Client: The target is a bacterial DUF4286 family protein, with this sequence: MSLYYIISCDAVPGEEENLDEFLSQRAVPFWVSQPGVRAVQVLGTILSDDSKRLIIIEVADLEDLERIQAQREHRHLRRQLLAYAGHATSQIYYTVAFVSAP

The starting binder is a 122-residue nanobody: QVQLVESGGGSAQPGGSLRLSCAVSGSIFSKLILGWFRQAPGKQRELVARITAVDNIANYADSVKGRFTISRDNGWNTVYLQSNSLKPEDSAVYYCNVLDWDKSRREYLQYWGQGTQVTVSS

Structure prediction before any mutation:
């Protein structure tokens, strides 16, 4: 089963569109181009006045994630994110339960 | 309606070289994320190389690093895979892959070529 690397952040006020452009055009391409990454999804909130975003990266295993995080390009991407987001946190998740519905 | 036409496959001796090409039409080529995957008999399709659009950054599977080079030619709307120092384990069907951002759907639409066979004699 995959691991899920999930980054949570909030847009700097007034930067919401720029954050979304950065996430879709820079962050997603970086992650999806990496060997071992199976999927990338960026979610926002609805029915809320926050500007929270979740960046969900499905990776094959921890070795793949560690290799990607060691890259200079990852460090650069993280610094660029902070221009659009006030702070960011991340955690690594494993699957507790799963089923797909028909 | 992105269309992909692959070429350049064939047979090689160990240590030889092949250059795979994939001509792309039906979208703005310079904005596409381009890649090559391969699938050997009885194995899952695996990423070989991928190159981003804006910053032109290439990433490679460990098994091909230093031997294979992905490149894009925005003038001819073509992505290449220069495959050097070929080994028998490189034998597979190689597939061109395109990711095309669709802003209205908020997703990257994925397109695959028909595949081109690479056979490296043992």
């Amino acid at each position: 089963m995959s691991l899920y690397y999930i980054i949570s952040c909030d847009a700097v006020p007034g930067e919401e569109e720029n954050l979304d452009e950065f996430l879709s055009q820079r962050a997603v391409p970086f992650w999806v181009s990496q060997p071992g990454v199976r999927a990338v999804q960026v979610l926002g909130t609805i029915l809320s006045d926050d500007s929270k975003r979740l960046i969900i990266i499905e990776v094959a295993d921890l070795e793949d994630l560690e290799r990607i995080q060691a890259q200079r390009e990852h460090r650069h991407l993280r610094r660029q994110l902070l221009a659009y987001a006030g702070h960011a946190t991340s955690q690594i998740y494993y699957t507790v339960a799963f089923v797909s519905a028909p | 309606q992105v269309q992909l036409v692959e070429s350049g496959g064939g047979s090689a001796q160990p240590g030889g070289s092949l250059r795979l090409s994939c001509a792309v039409s039906g979208s703005i080529f310079s904005k596409l994320i381009l890649g090559w995957f391969r699938q050997a008999p009885g194995k899952q399709r695996e990423l070989v190389a991928r190159i981003t659009a804006v910053d032109n950054i290439a990433n490679y599977a460990d098994s091909v690093k230093g031997r294979f080079t992905i490149s894009r030619d925005n003038g001819w709307n073509t992505v290449y895979l220069q495959s050097n120092s070929l080994k028998p384990e490189d034998s597979a069907v190689y597939y061109c892959n395109v990711l095309d951002w669709d802003k209205s759907r908020r997703e990257y639409l994925q397109y695959w070529g028909q595949g081109t066979q690479v056979t490296v004699s043992s």

How does it sit?

Consultant: Every structure and binding effect here is a model prediction, and none is an experimental finding. Numbering runs sequentially along each chain rather than by an antibody scheme.

The nanobody mainly covers a helical stretch of the target from S24 to S33, plus the loop that follows. The target's P29 is central, touched by the binder's I33 in CDR1, T52 in CDR2 and Y108 in CDR3.

Elsewhere in CDR2, R50 hydrogen bonds to the backbone of the target's V32 and leans on its S33. D55 forms a salt bridge with target R26, I57 meets target E73, and N59 touches target S33 and hydrogen bonds to Q34. From CDR3, W101 lies against target S24 and Q25, and L99 touches target V32. Y108 also contacts target V28 and hydrogen bonds to the S24 backbone. Framework residue L47 reaches the target's P35. This design is our first incumbent, the one to beat.

Client: Does R50->E in CDR2 raise binding?

Consultant: It doesn't; predicted binding falls sharply, and the variant has no reliable placement on the target. Arginine donates a hydrogen bond to the backbone of target V32 and rests against S33. Glutamate is shorter, oppositely charged and unable to donate that bond, so it is probably a poor partner for this end of the helix.

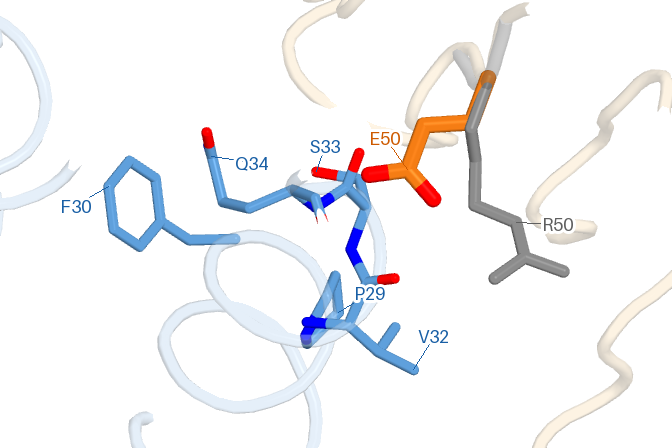
R50->E laid onto the earlier design's pose near target P29, F30, V32, S33 and Q34, with the old side chain gray, the new one orange and target residues blue. Here and below, any dashes link polar atoms that lie close in one sampled model; some don't hold up in repeat predictions, and the text doesn't count them.

Client: What does T52->I, also in CDR2, do to the interaction?

Consultant: It loosens the predicted interaction greatly. Threonine sits against the target's P29, whereas with isoleucine no dependable complex emerges. Both side chains branch near the backbone, but isoleucine is larger and has no hydroxyl. The spot may be too tight for it, or may need some polarity.

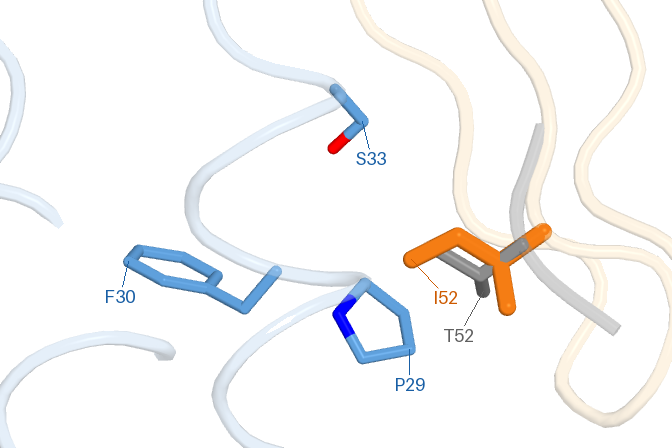
T52->I beside target P29, F30 and S33.

Client: How does D55->G in the same loop stack up against the incumbent?

Consultant: Far behind it in predicted binding, with no trustworthy pose. Glycine removes the carboxylate that pairs with the target's R26, and it makes the backbone more flexible. Either could unsettle CDR2.

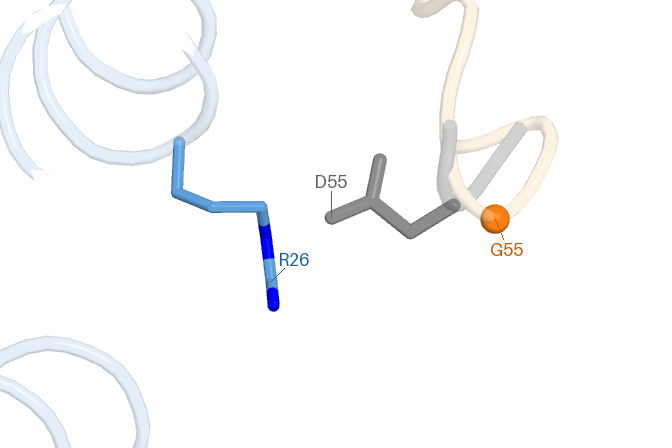
D55->G laid onto the earlier design's pose, near target R26.

Client: Is the I33->L variant, in CDR1, a stronger binder?

Consultant: Yes, it is predicted to be stronger, and it becomes the incumbent. Leucine touches the target's P29 just as isoleucine does, while the binder's R50 loses its hydrogen bond to the target backbone. Those contacts don't explain the gain. Leucine has the same volume but branches farther out, which may simply fit better here.

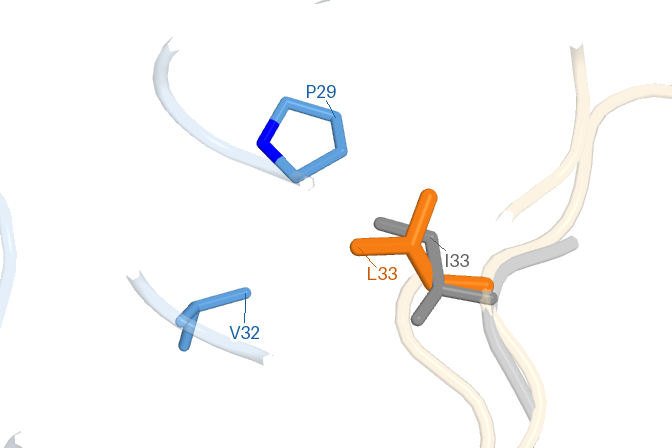
I33->L beside target P29 and V32.

Client: Does L33->F raise binding from there?

Consultant: It doesn't; it lowers predicted binding a great deal. Leucine's contact with target P29 gives way to a complex too uncertain to interpret. Aromatic rings often stack well on proline, but this position seems to have room only for something leucine's size. We keep leucine.

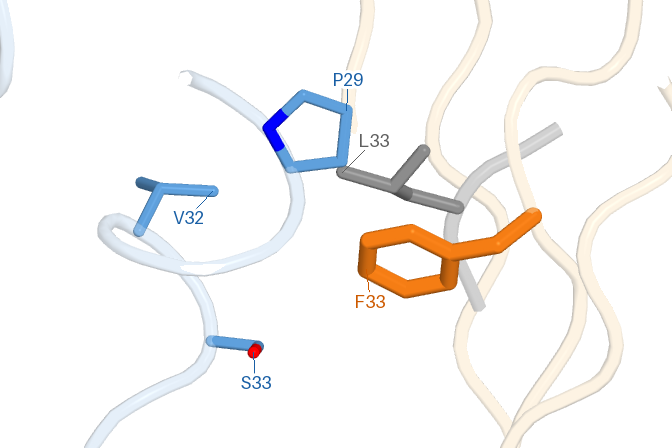
L33->F beside target P29, V32 and S33.

Client: What does R50->W do to the interaction?

Consultant: The model has it loosening. In the incumbent, arginine touches only target S33, and tryptophan reaches target V32 as well. The binder's L32 picks up target Q25 and P29, and its L33 picks up target S33. Meanwhile, binder L99 leaves target V32 and Y108 leaves P29. The contacts are redistributed without a clear cause for the decline, though a rigid ring may adapt less well than arginine's flexible chain.

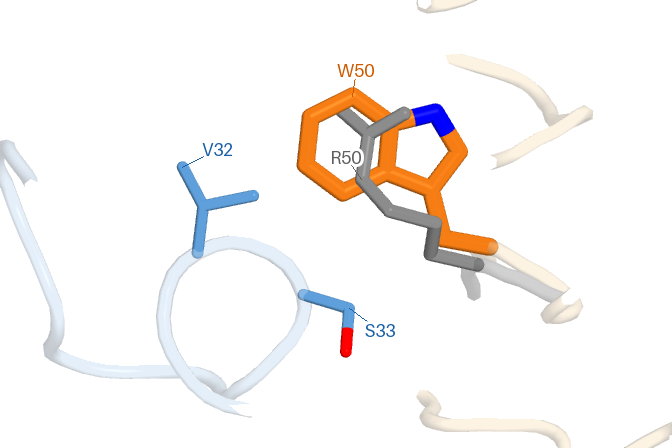
R50->W beside target V32 and S33.

Client: How does D55->G stack up now that the incumbent carries L33?

Consultant: Far behind on predicted binding again. In this background the aspartate only grazes target R26, and glycine makes no lasting contact with the target. So large a loss from so faint a contact suggests that aspartate also helps shape CDR2, or that its charge matters at a distance.

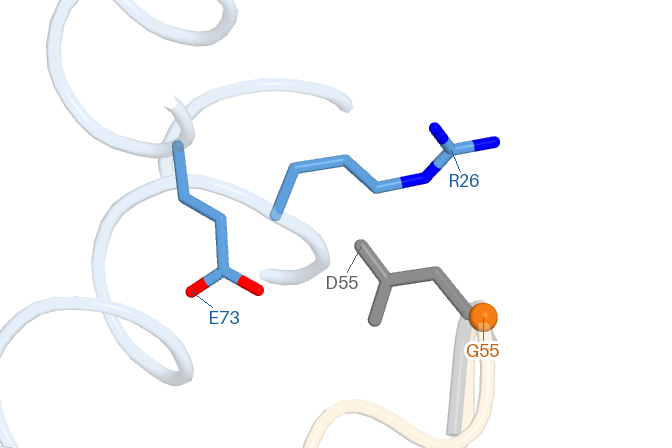
D55->G near target R26 and E73.

Client: Is the W101->H variant, in CDR3, a stronger binder?

Consultant: No, it is predicted to be much weaker. Tryptophan spreads its double ring over the target's S24 and Q25, while the histidine variant finds no convincing placement. Histidine is aromatic too, but smaller and more polar, so aromaticity alone appears insufficient.

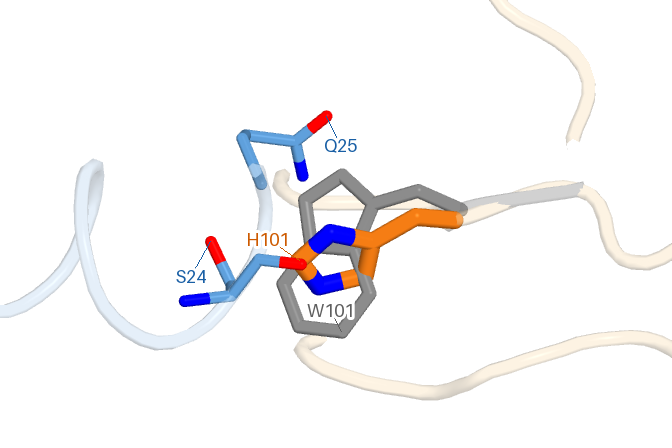
W101->H laid onto the earlier design's pose, beside target S24 and Q25.

Client: Does W101->G raise binding?

Consultant: It doesn't; computed binding drops steeply, and the pose is unresolved. Glycine leaves no side chain to cover target S24 and Q25, and it probably makes CDR3 floppier as well.

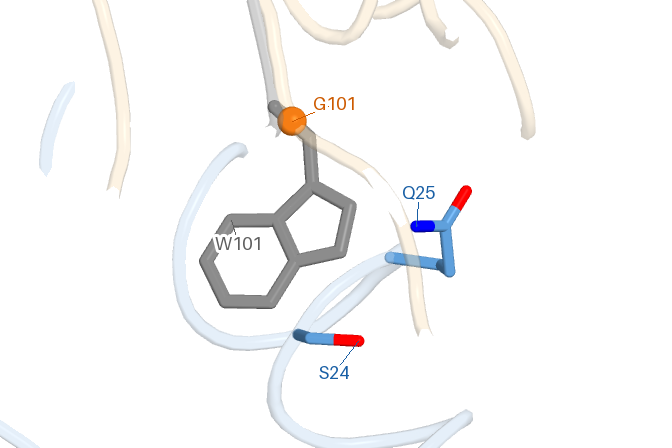
W101->G beside target S24 and Q25.

Client: What does W101->R do to the interaction?

Consultant: It is expected to loosen it severely, again without a credible pose. Arginine is long and can donate hydrogen bonds, but it is charged and flexible. Taken with histidine and glycine, this suggests that target S24 and Q25 are best covered by tryptophan's broad, rigid face.

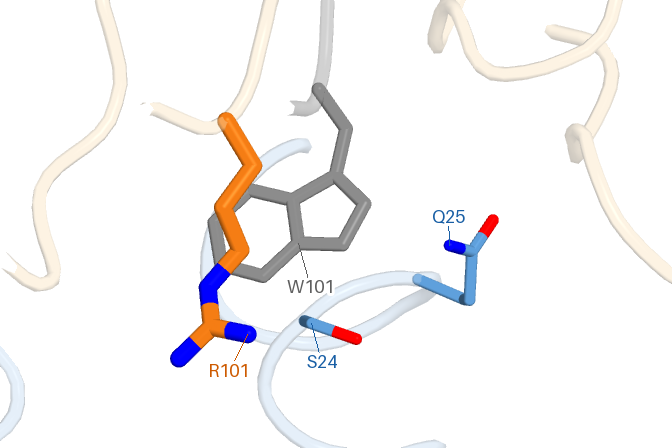
W101->R beside target S24 and Q25.

Client: How does I57->Y in CDR2 stack up against the incumbent?

Consultant: Behind it, by the predictions. Isoleucine only brushes the target's E73, whereas tyrosine lies against F30 and E73 and hydrogen bonds to Q71. The extra contacts bring no benefit. Accommodating the ring, or burying polar groups, may cost more than they return.

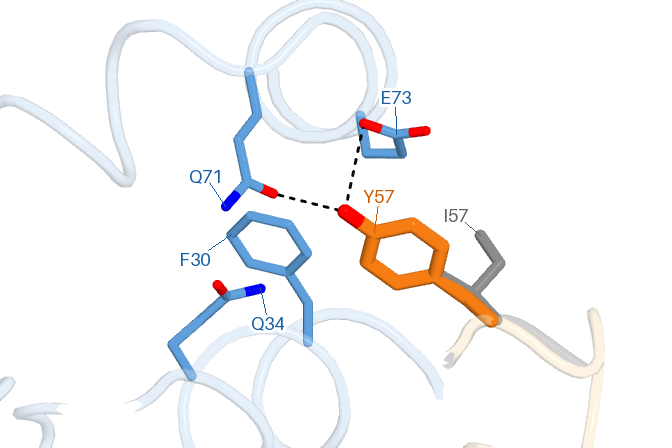
I57->Y among target F30, Q34, Q71 and E73.

Client: Is the Y108->W variant, in CDR3, a stronger binder?

Consultant: No, it is modelled as weaker. Tryptophan keeps the hydrogen bond to the backbone of target S24 and the contacts with V28 and P29, and it adds Q25. The contacts alone don't account for the loss. The larger ring may make the same bond with poorer geometry.

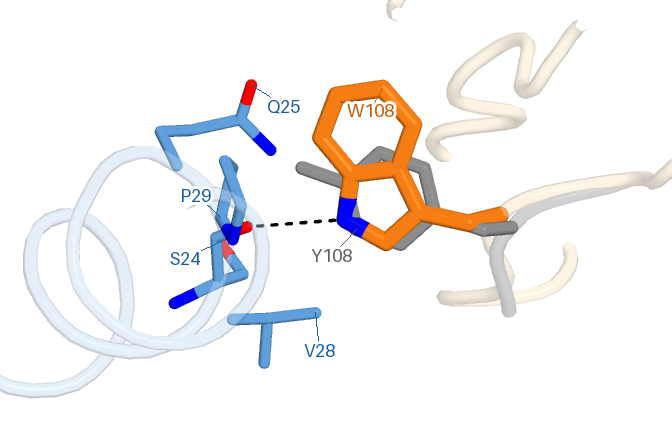
Y108->W beside target S24, Q25, V28 and P29.

Client: Does I57->R raise binding?

Consultant: It doesn't; it lowers predicted binding. Arginine makes fuller contact with target E73 than isoleucine does, but no salt bridge appears despite their opposite charges. Since tyrosine also falls short, a compact nonpolar side chain seems to suit this position better than a long one with a polar tip.

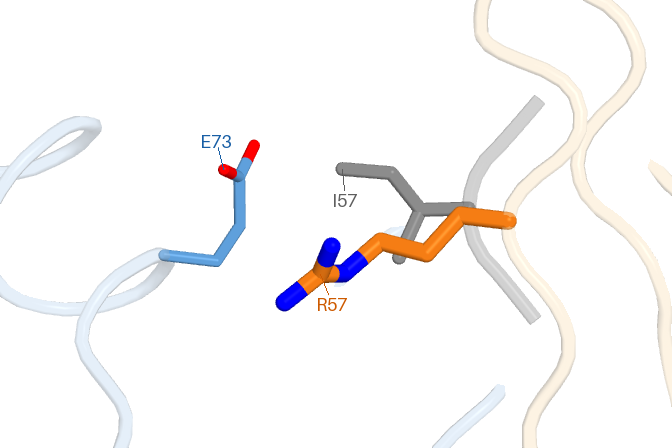
I57->R beside target E73.

Client: What does Y108->S do to the interaction?

Consultant: It loosens the modelled interaction dramatically, leaving the binder's placement in doubt. Serine retains a hydroxyl but probably can't reach the backbone of target S24, and it has no ring to lay against V28 and P29. Tyrosine appears to supply the reach and the surface together.

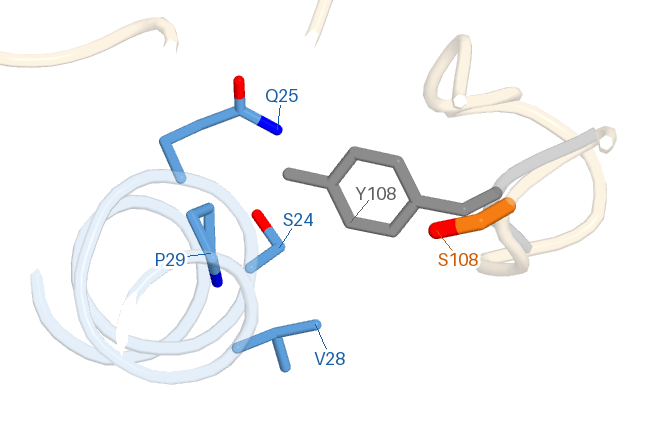
Y108->S laid onto the earlier design's pose, near target S24, Q25, V28 and P29.

Client: How does D55->F stack up against the incumbent?

Consultant: Far behind it in computed binding, with no settled pose. A bulky hydrophobic ring replaces the small acid lying near target R26. As both glycine and phenylalanine fare badly, the position probably depends on aspartate's charge or on the way it supports the loop.

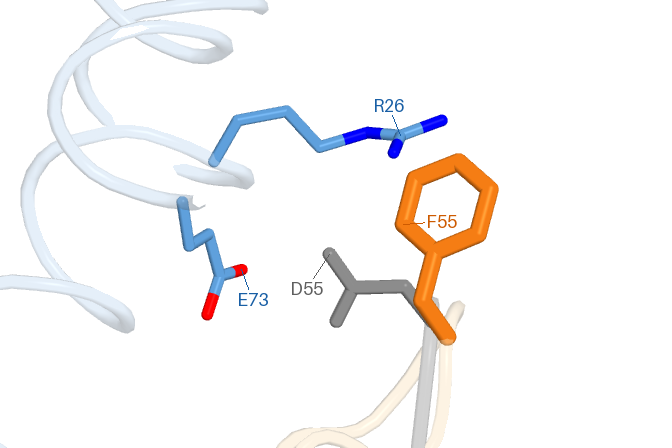
D55->F laid onto the earlier design's pose, near target R26 and E73.

Client: Is the K31->I variant, in CDR1, a stronger binder?

Consultant: Yes, it is predicted to be stronger, and it takes over as the incumbent. Neither lysine nor isoleucine keeps up a contact with the target. Next door, binder L32 gains target Q25 and P29, and binder L33 gains target S33, while L99 loses target V32 and Y108 loses P29. The same shifts accompany R50->W, which fares worse, so they can't explain the gain by themselves. An indirect effect on the shape or charge of CDR1 is plausible.

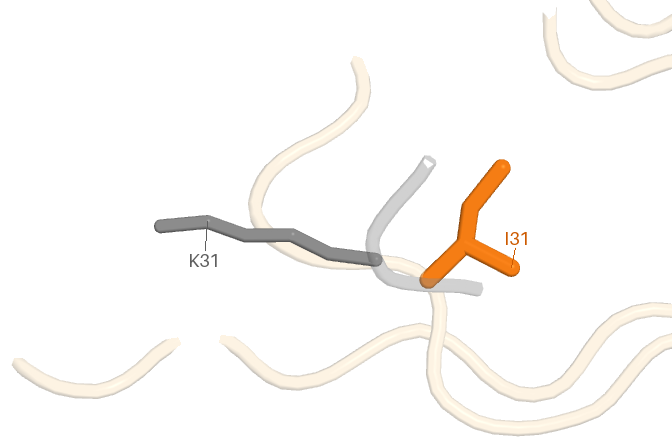
K31->I, with no target residue close enough to be drawn.

Client: Does T52->D raise binding in this incumbent?

Consultant: It doesn't; predicted binding goes down. Threonine's contact with target P29 is exchanged for a salt bridge with R26, and the binder's N59 loses its contacts with target Q34 and P35. The new charge pair apparently doesn't make up for that. Together with the isoleucine result, this points to a small, uncharged side chain here.

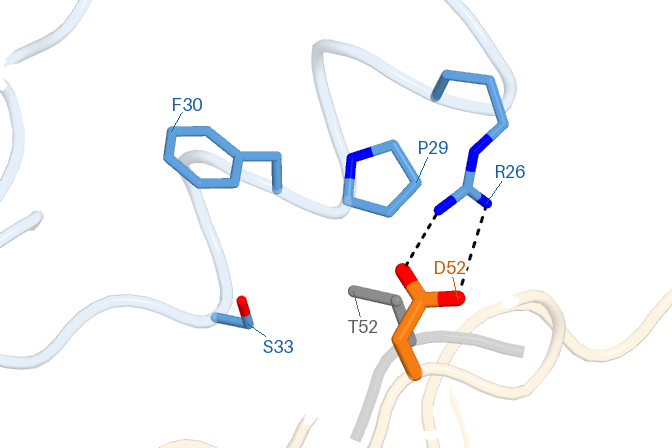
T52->D among target R26, P29, F30 and S33.

Client: What does L32->V in CDR1 do to the interaction?

Consultant: It tightens the predicted interaction, so this variant becomes the incumbent. Valine touches target Q25 and P29, as leucine does, but the surroundings change. The binder's S30 now hydrogen bonds to target Q25, W101 hydrogen bonds to target S24, and K103 forms a salt bridge with target E17. Binder L33 gives up its contact with P29. The shorter side chain may let CDR1 and CDR3 settle where those polar groups can pair.

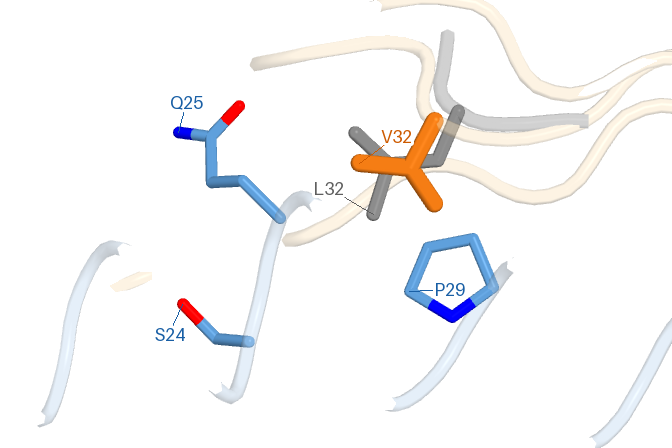
L32->V beside target S24, Q25 and P29.

Client: How does L99->T in CDR3 stack up against the incumbent?

Consultant: Roughly level in predicted binding, so the incumbent stays. Leucine is only just in contact with the target's V32, and the smaller, more polar threonine has no persistent contact with the target. That marginal touch seems to contribute little.

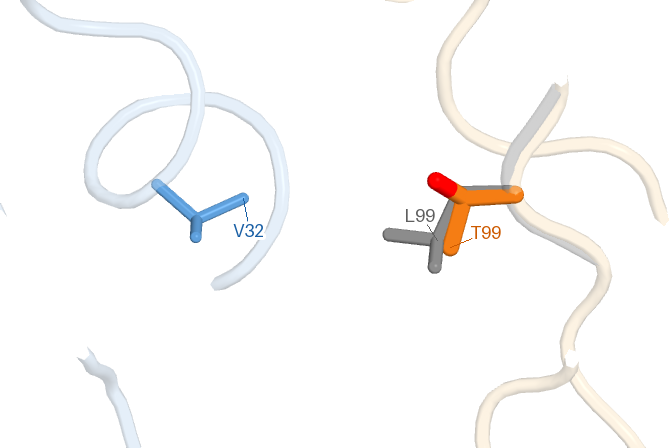
L99->T near target V32.

Client: Which design comes out best overall?

Consultant: The one carrying K31->I + L32->V + I33->L, all in CDR1. It is predicted to bind far better than the start, and its interface is modelled with confidence. Its sequence is: QVQLVESGGGSAQPGGSLRLSCAVSGSIFSIVLLGWFRQAPGKQRELVARITAVDNIANYADSVKGRFTISRDNGWNTVYLQSNSLKPEDSAVYYCNVLDWDKSRREYLQYWGQGTQVTVSS

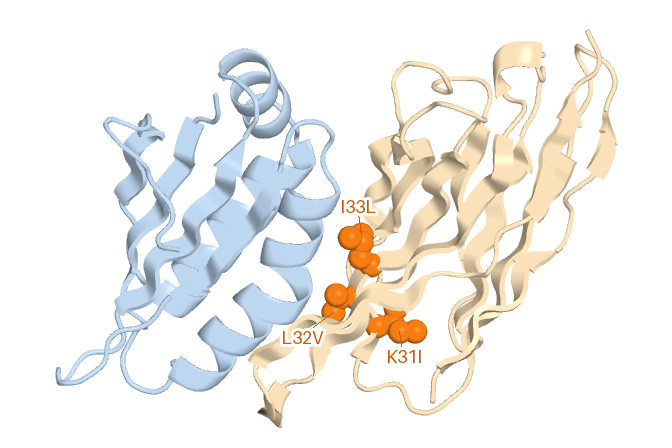
The whole final complex, with the target pale blue, the binder pale orange and the side chains that differ from the start as orange spheres.

Client: So what does this target want from a binder?

Consultant: The predictions favor a close fit along the target's helix from S24 to S33. In CDR3, they favor tryptophan at 101 against target S24, and tyrosine at 108 to cover V28 and bond to the S24 backbone. In CDR2, they favor arginine at 50 against target S33, threonine at 52 against P29, aspartate at 55 paired with R26, and isoleucine at 57 against F30 and E73. In CDR1, they favor modest aliphatic side chains: valine at 32 against target Q25 and P29, leucine at 33 against S33, and isoleucine at 31, which seems to act indirectly.

The final model also has binder S30 bonding to target Q25, V54 touching R26, N59 bonding to S33 beside Q34 and P35, and K103 pairing with E17, though no variant tests those positions. Position 99 accepts threonine about as well as leucine.

The predictions argue against extra bulk at binder positions 33, 52, 57 and 108, acids at 50 and 52, and tryptophan at 50. They argue strongly against giving up the large ring at 101, the ring at 108 or the aspartate at 55. An added hydrogen bond or salt bridge can accompany weaker predicted binding, so judge it by what happens to the fit around it.